The antibody Fv studied here covers a helix and the neighboring acid-rich loops and strand of a nucleotidyltransferase domain-containing protein from Heliorestis convoluta. A predicted interface score lies behind every statement about binding, and the structures too are computed rather than measured.

Target: MLPYEKDINKIRSQLIEKFNPIDIILFGSCAKKRVRRGSDIDLCIIISTKNKRETTMEMYLAIESDIDIDFVLFTPDEWLTYKEDLTTFAGLIHRTGVSILDRYSEI

Starting Fv: VH: EVQLVQSGAEVKKPGESLKISCKGSGYSFTDGFIGWVRQMPGKGLEWMGVILPGRSDTRYSPSFQGQVTISADKSISTAYLQWSSLKASDTAMYYCARNEEGDGIIRNPFAMAVWGKGTTVTVSS VL: QSVLTQPPSASGTPGQRVTISCSGSSSIIRRRSIYWYQQLPGTAPKLFIYRNNLRHSGVPDRFSGSKSGTSASLAISGLRSEDEADYYCAANLGGAQPWVFGTGTKVTVL

Predicted starting complex, target first:
């Protein structure tokens, strides 16, 4: 069973419905399958926006979750520019995360 | 330095209108929320509502829905709390507060980390 | 009716451990993050604990937060006279009503 599988799929569905992101990338402890007590859900959201911080706050207000979430947002241009740069946070996420835009499941 | 500067104390009569202000400085005003909290004399803290100023996305506690208006003018980095007709029971301290500032990862999104000093509102005949 | 209930008061002598409870429904306490605020007399509240158990910058490590069952707790170990204040738990409920405060606890240092 994937860590927080039901919770993550509920969050994913809300993000798609309310924000229509280009991609949703699960990273951190859930992506490594090393969840501990008090672990949060780390999500990287690829989305077109002129103000990432405002969009991030809208996500926090709109997305219901029983588990704490940390959102990290990149625009498509930022993601394309940095995802292959291993010295950047985008590079780390790209290397260690898993896209869940389609589904978060073992199958 | 991130600061919230609230307008001065108000002494009003029942039935009068009032608009009090909360001016943010030291950060990008549209990048976080401003919340309003009431504290009646000798009582606890009461959440009134919040605004995300960029799109004027406003949420109210049920106890305050329809009782006050929360608004903002982002051109002057100022949020407002407004009554159309004050009651004696509106006598209280009113705080504004905002979430902690981040650098691209918003931490503590629901934590009220920066507070104004409060605005005292006295409503009496 | 308050969603988060706290004892109205708690007390201890210097050096003692004082624990403040925050009781609510299972849907809130178990499912939502709990925050704690200190309010010194005549001042605005200050954030002390966020996301259940993380200390805000500058908060002494003798303050700790935890949850168990339908209750959250703030513990003050090594009680000091400067800890005499009102303490409030809080939660974000999501949706249309993001925030609620607990009923508050006055801590007295004897």
């Amino acid at each position: 069973m994937l860590p927080y599988e039901k919770d993550i799929n509920k969050i994913r569905s809300q993000l798609i419905e309310k924000f229509n992101p280009i991609d949703i990338i699960l990273f951190g402890s859930c992506a490594k399958k090393r969840v501990r007590r008090g672990s949060d859900i780390d999500l990287c959201i690829i989305i077109s926006t002129k103000n990432k911080r405002e969009t991030t706050m809208e996500m926090y207000l709109a997305i219901e979750s029983d588990i704490d979430i940390d959102f990290v947002l990149f625009t498509p241009d930022e993601w394309l520019t940095y995802k292959e740069d291993l010295t950047t946070f985008a590079g780390l996420i790209h290397r260690t995360g898993v896209s869940i835009l389609d589904r978060y499941s073992e199958i | 330095e991130v600061q919230l500067v609230q307008s001065g104390a108000e002494v009003k009569k029942p039935g009068e209108s009032l608009k009090i202000s909360c001016k943010g400085s030291g950060y990008s005003f549209t990048d976080g929320f401003i919340g309003w909290v009431r504290q009646m004399p000798g009582k606890g803290l009461e959440w009134m509502g919040v605004i995300l100023p960029g799109r004027s996305d406003t949420r109210y506690s049920p106890s305050f829905q329809g009782q006050v208006t929360i608004s903002a003018d982002k051109s002057i980095s100022t949020a407002y709390l407004q009554w159309s007709s004050l009651k004696a029971s509106d006598t209280a301290m009113y705080y504004c507060a905002r979430n902690e500032e981040g650098d691209g990862i918003i931490r503590n999104p629901f934590a009220m980390a920066v507070w104004g000093k409060g605005t005292t509102v006295t409503v009496s005949s | 009716q308050s969603v988060l209930t706290q004892p109205p008061s708690a007390s201890g002598t210097p050096g003692q451990r004082v624990t403040i409870s925050c009781s609510g429904s299972s849907s809130i306490i178990r499912r939502r993050s709990i925050y704690w605020y200190q309010q010194l007399p005549g001042t605005a509240p200050k954030l002390f604990i966020y996301r259940n158990n993380l200390r805000h910058s500058g908060v002494p490590d003798r303050f700790s937060g935890s949850k168990s069952g339908t209750s959250a707790s703030l513990a003050i170990s090594g009680l000091r006279s400067e800890d005499e204040a009102d303490y409030y738990c809080a939660a974000n409920l999501g949706g249309a009503q993001p925030w609620v405060f607990g009923t508050g606890t006055k801590v007295t240092v004897l």

Heavy- and light-chain residues carry the prefixes H: and L:, target residues have none, and numbering is sequential along each chain. Initially the heavy chain lies over the helix bearing R53, M57, Y60 and L61, while the light chain meets D40, D66, D68 and D70. Each mutant is compared with the parent sequence, the best design so far.

## Mutant 1

With H:N99G and H:G102D in CDR-H3, computed binding goes down. In the parent, H:N99 packs against M57 and H:G102 grazes R53. The mutant has no reliable pose, so lost packing and a less flexible loop are only possible causes.

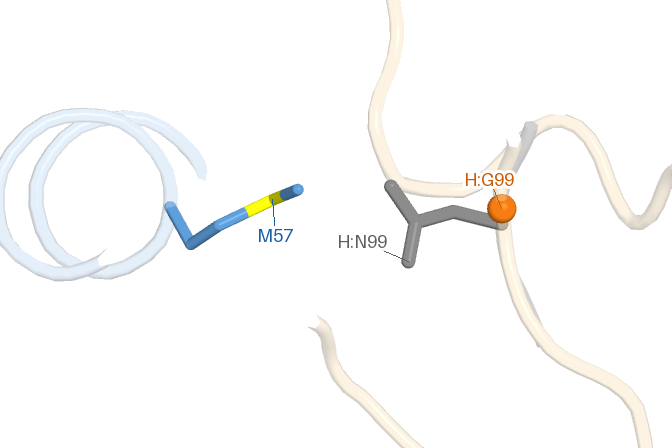
H:N99G beside M57, with the old side chain gray, the new one orange and target residues blue. Dashes in these pictures mark polar contacts in a single prediction; the text counts only contacts that most of the models share.

## Mutant 2

H:L52I with L:R32Q is strongly disfavored by the calculation. H:L52, in CDR-H2, rests on M57, E58 and L61, whereas L:R32, in CDR-L1, only brushes S65. No dependable pose emerges, and either the altered branching or the lost charge could be responsible.

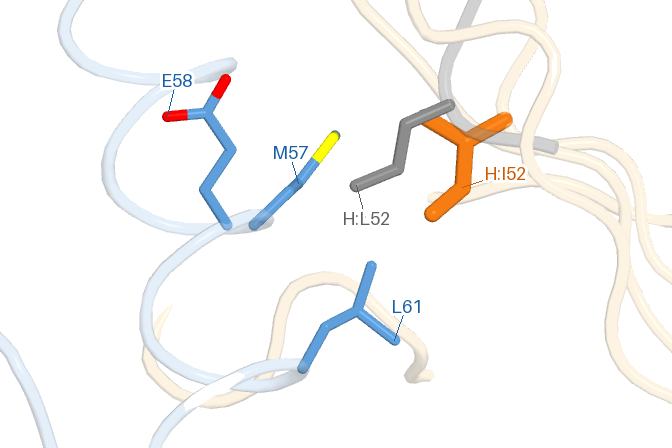
H:L52I with M57, E58 and L61.

## Mutant 3

The mutant carrying H:L52F and L:S33R is less likely to bind, by the model. A bulky ring replaces the leucine on the helix, and arginine replaces a CDR-L1 serine that hydrogen-bonds to D68. Without a credible pose, their effects cannot be separated.

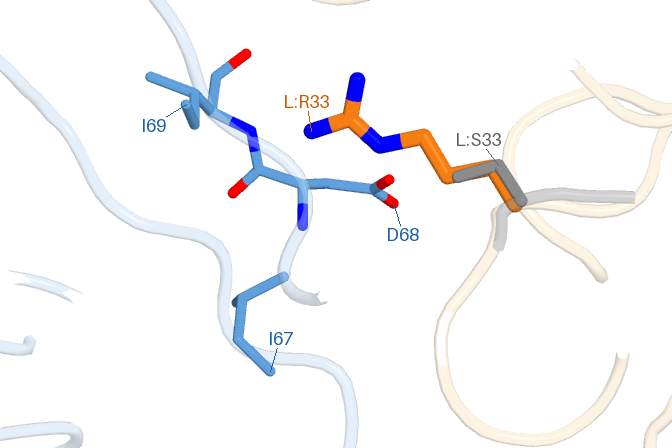
L:S33R laid onto the parent's pose, near I67, D68 and I69.

## Mutant 4

Computed binding goes up with H:L52M and L:P98G, which form the new parent sequence. The flexible methionine keeps M57 and L61 but releases E58, and CDR-L3 position 98 loses its marginal contact with L61. As the pose shifts, H:D57 leaves the like-charged E58, and H:N99 and H:E100 engage R53, though H:F33 loses M57. Reduced repulsion may contribute, but neither mutation can be credited alone.

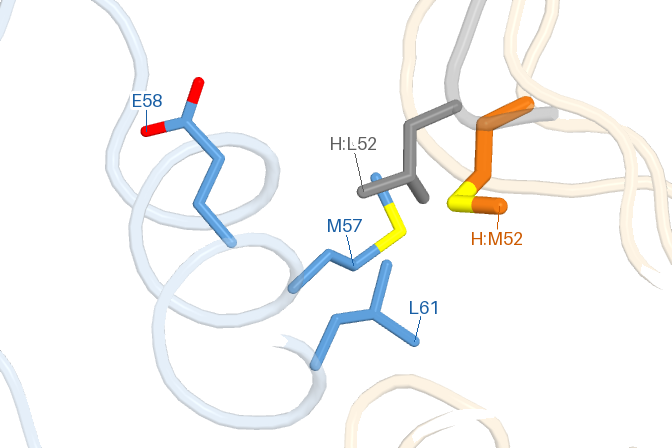
H:L52M with M57, E58 and L61.

## Mutant 5

L:R51L, in CDR-L2, is disfavored by the calculation. The arginine forms salt bridges with D40, D42 and D70, while leucine scarcely reaches D40 and D70. H:R107 also loses its bridge to D42. This acidic cluster appears to need a positive partner.

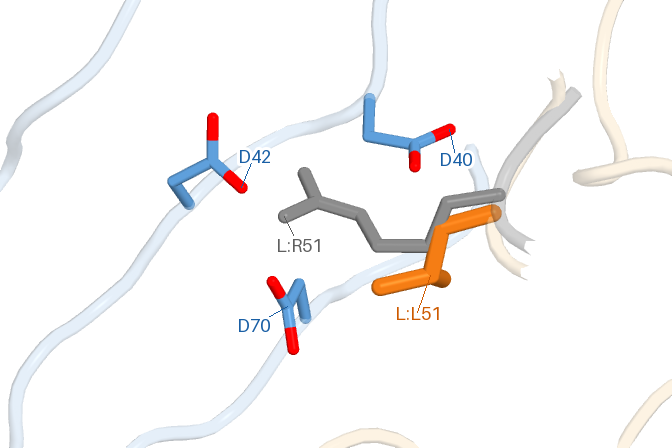
L:R51L facing D40, D42 and D70.

## Mutant 6

Together, H:F110N and L:N52H send computed binding sharply down, leaving no reliable pose. H:F110, in CDR-H3, covers M57, Y60 and L61, a hydrophobic patch ill suited to a small polar amide. Because L:N52 only skims G38, the lost ring is the likelier cause, although it is not tested alone.

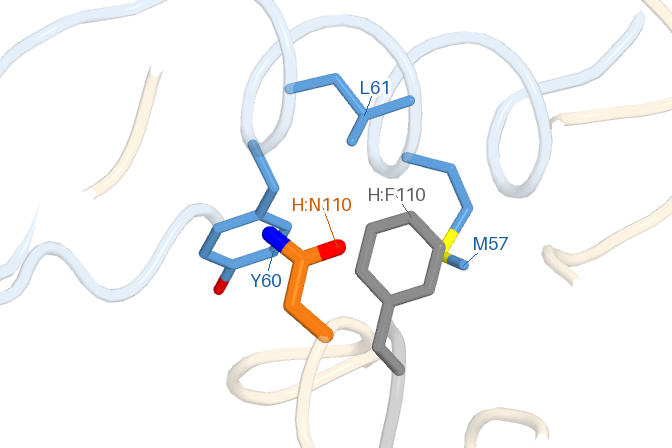
H:F110N over M57, Y60 and L61.

## Mutant 7

H:G32Y, in CDR-H1, makes the Fv less likely to bind, by the model. Like glycine, tyrosine hardly meets R53 and M57, but the pose moves. H:F33 gains M57 and L61, while H:D31 trades its R53 salt bridge for a backbone hydrogen bond, and H:N99 and H:E100 release R53. These mixed changes do not clearly explain the decline.

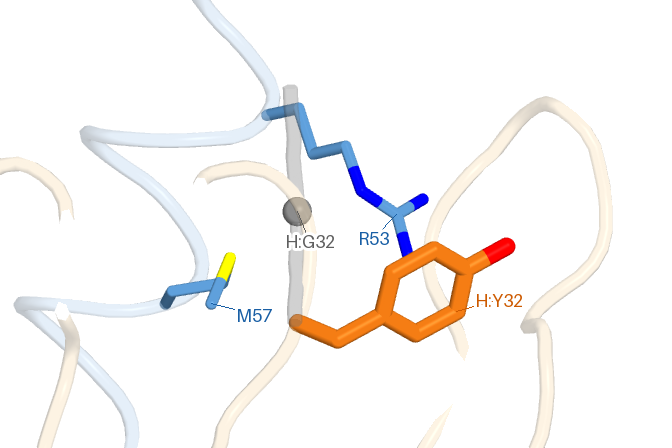
H:G32Y near R53 and M57.

## Mutant 8

L:R32N alone is strongly disfavored by the calculation. In this parent, the arginine hydrogen-bonds to the S65 backbone and packs against D68; with asparagine, no trustworthy pose is found. The acidic loop probably needs arginine's reach and charge, which may also bear on mutant 2.

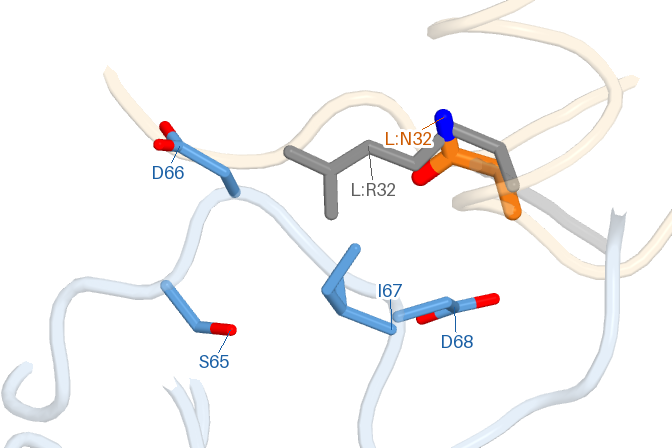
L:R32N laid onto the parent's pose, beside S65, D66, I67 and D68.

## Mutant 9

Computed binding goes down with H:D31L and L:R30H. Leucine gives up the salt bridge to R53 and packs on N51, while histidine rests on R37, removing a close pairing of positive charges. H:E101 picks up a bridge to R53, but H:N99 and H:E100 lose that residue and H:N108 loses its hydrogen bond to Y60. These losses may outweigh the relief.

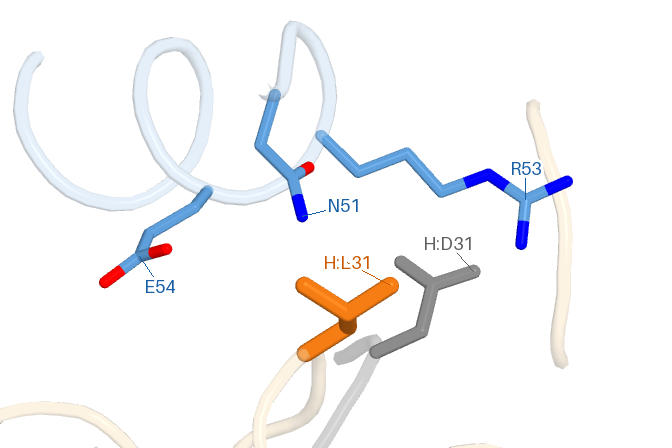
H:D31L with N51, R53 and E54.

## Mutant 10

With H:P109V and H:F110L, the Fv is much less likely to bind, by the model, and has no dependable pose. The original CDR-H3 pair covers T56, M57, Y60 and L61. Both replacements are hydrophobic, suggesting that proline's rigidity, the aromatic ring's shape, or both matter here.

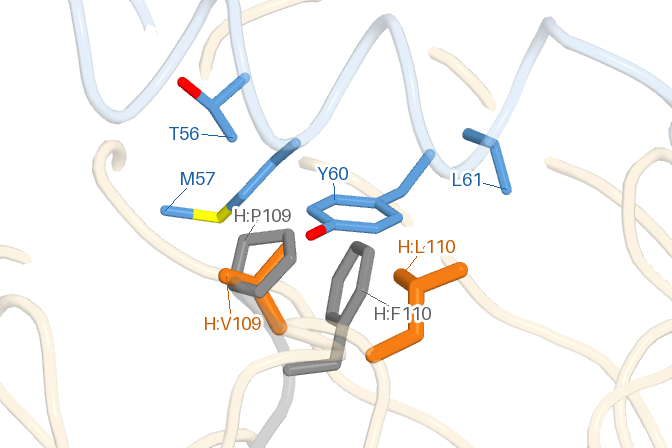
H:P109V and H:F110L against T56, M57, Y60 and L61.

## Mutant 11

The combination of H:M52N, L:R30E and L:A96K is favored by the calculation and becomes the parent sequence. Asparagine keeps only M57, while H:F33 takes up M57 and L61 in a shifted pose. Glutamate ends the repulsion with R37 and makes a backbone-to-backbone hydrogen bond with G38. Position 96 exchanges a faint contact with L61 for one with E64. The R53 contacts lost in mutant 7 go here too, so they seem dispensable. Charge reversal beside R37 is a plausible, unisolated source of the gain.

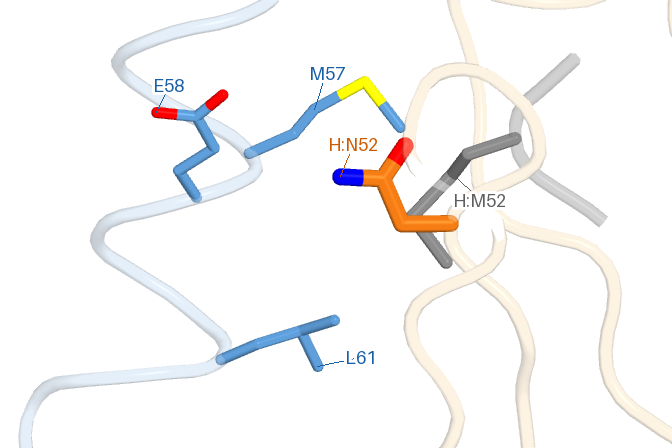
H:M52N with M57, E58 and L61.

## Mutant 12

Introduced alone, L:S33R makes computed binding go up, and it is retained. Serine hydrogen-bonds to D68; arginine keeps the backbone bond and adds salt bridges to D40 and D70, apparently suiting the acidic cluster. L:R31 also gains a hydrogen bond to the D66 backbone. The decline in mutant 3 may therefore reflect H:L52F or the different parent.

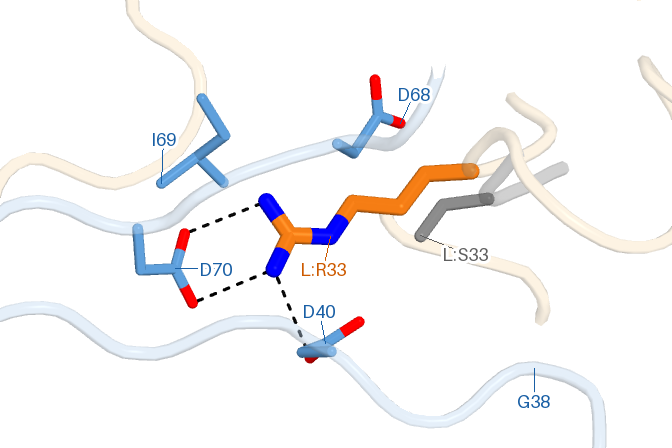
L:S33R among G38, D40, D68, I69 and D70.

## Mutant 13

H:E101W with L:G95P is more likely to bind, by the model, and both mutations are carried forward. Where glutamate grazes R53, tryptophan packs on R53, T56 and M57, while H:I106 withdraws from the helix. In CDR-L3, proline exchanges glycine's backbone hydrogen bond to E64 for packing on L61, I63 and E64, and L:K96 gains a salt bridge to E64. Either new packing surface could help.

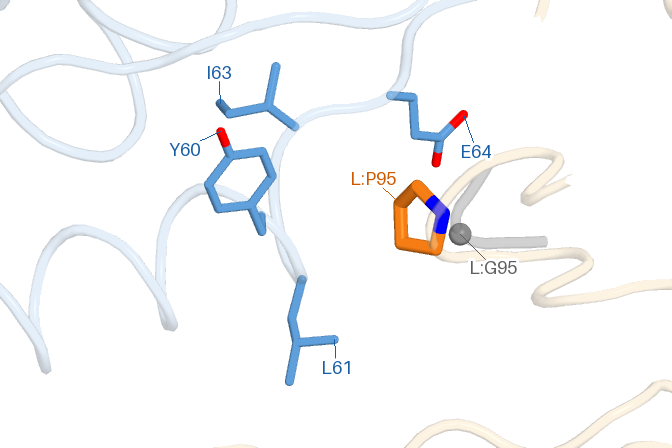
L:G95P with Y60, L61, I63 and E64.

## Mutant 14

H:G32H, H:D57S and H:W101D leave computed binding about level, so the parent stays. Histidine, like glycine, only brushes M57. Serine trades packing on L61 for a hydrogen bond to E58, which gains H:N52 as a partner but loses its bridge to H:R55. Aspartate makes no lasting contact, yet H:I106 returns to R53 and Y60, perhaps compensating for the tryptophan.

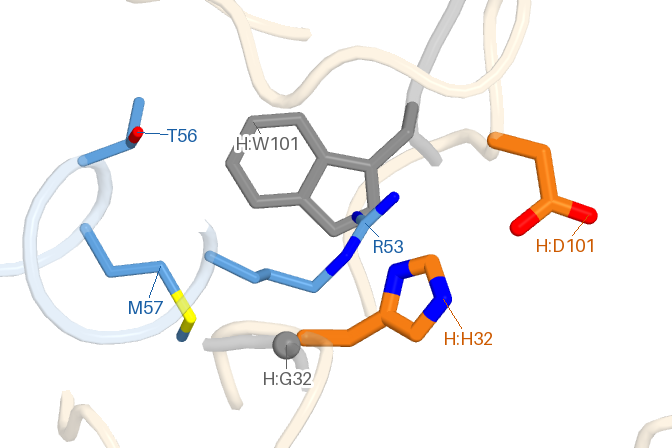
H:W101D and H:G32H near R53, T56 and M57.

## Mutant 15

H:I106L with L:N92Y is neither favored nor disfavored by the calculation, and is not kept. Position 106 goes from no lasting contact to grazing D70, and the CDR-L3 tyrosine adds only a light touch on Y60 to that on D68. H:I105 gains V72 while L:K96 loses its E64 bridge, changes that may cancel.

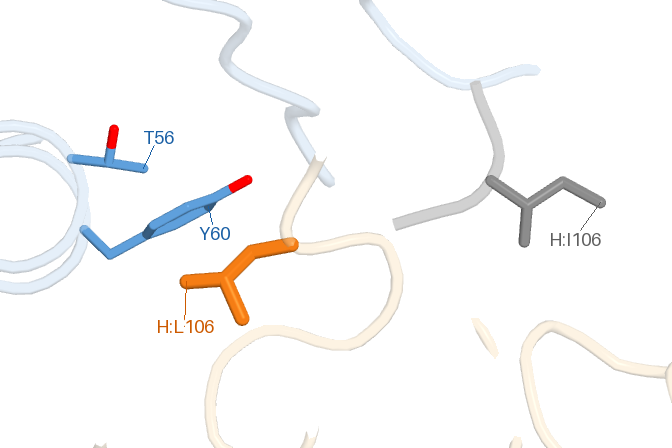
H:I106L near T56 and Y60, with the parent laid onto the new pose.

## Mutant 16

Computed binding is essentially unchanged by H:W101D with H:I106L, and the parent stands. Aspartate forms a salt bridge with R53. Leucine, replacing a disengaged isoleucine, takes over the tryptophan's packing on R53, T56 and M57 and hydrogen-bonds through its backbone to Y60. Either position seems able to cover this patch.

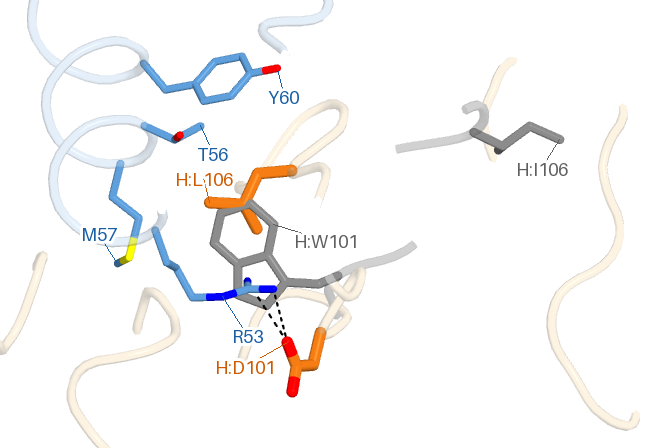
H:I106L and H:W101D at R53, T56, M57 and Y60, with the parent laid onto the new pose.

## What the predictions favor

The best design is mutant 13, which has a confidently predicted interface and is far more likely to bind than the starting Fv, by the model. It carries H:L52N, H:E101W, L:R30E, L:S33R, L:G95P, L:A96K and L:P98G.

Final Fv: VH: EVQLVQSGAEVKKPGESLKISCKGSGYSFTDGFIGWVRQMPGKGLEWMGVINPGRSDTRYSPSFQGQVTISADKSISTAYLQWSSLKASDTAMYYCARNEWGDGIIRNPFAMAVWGKGTTVTVSS VL: QSVLTQPPSASGTPGQRVTISCSGSSSIIERRRIYWYQQLPGTAPKLFIYRNNLRHSGVPDRFSGSKSGTSASLAISGLRSEDEADYYCAANLGPKQGWVFGTGTKVTVL

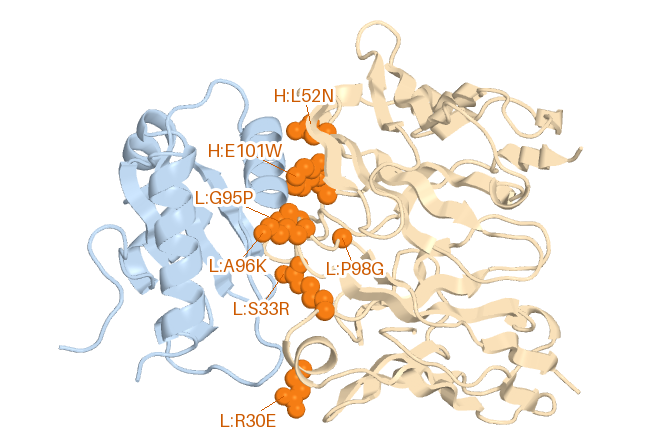
The final complex, with the target pale blue, the Fv pale orange and side chains that differ from the start as orange spheres.

On the acidic surface, the predictions favor long, positive side chains: L:R32 at S65 and D68, and L:R33 and L:R51 at D40 and D70. Single mutations support all three. Weaker evidence, from combined mutations, supports L:K96 beside E64 and L:E30, which forms a salt bridge with R37.

On the helix, they favor shaped hydrophobic cover: H:P109 and H:F110 on Y60, H:F33 and L:P95 around L61, and a large nonpolar residue at H:101 or H:106 over R53, T56 and M57. H:52 need not be hydrophobic. The changes to avoid are removing the arginines at L:32 or L:51, replacing the proline–phenylalanine pair, placing tyrosine at H:32 and, more tentatively, setting like charges against R37 or E58.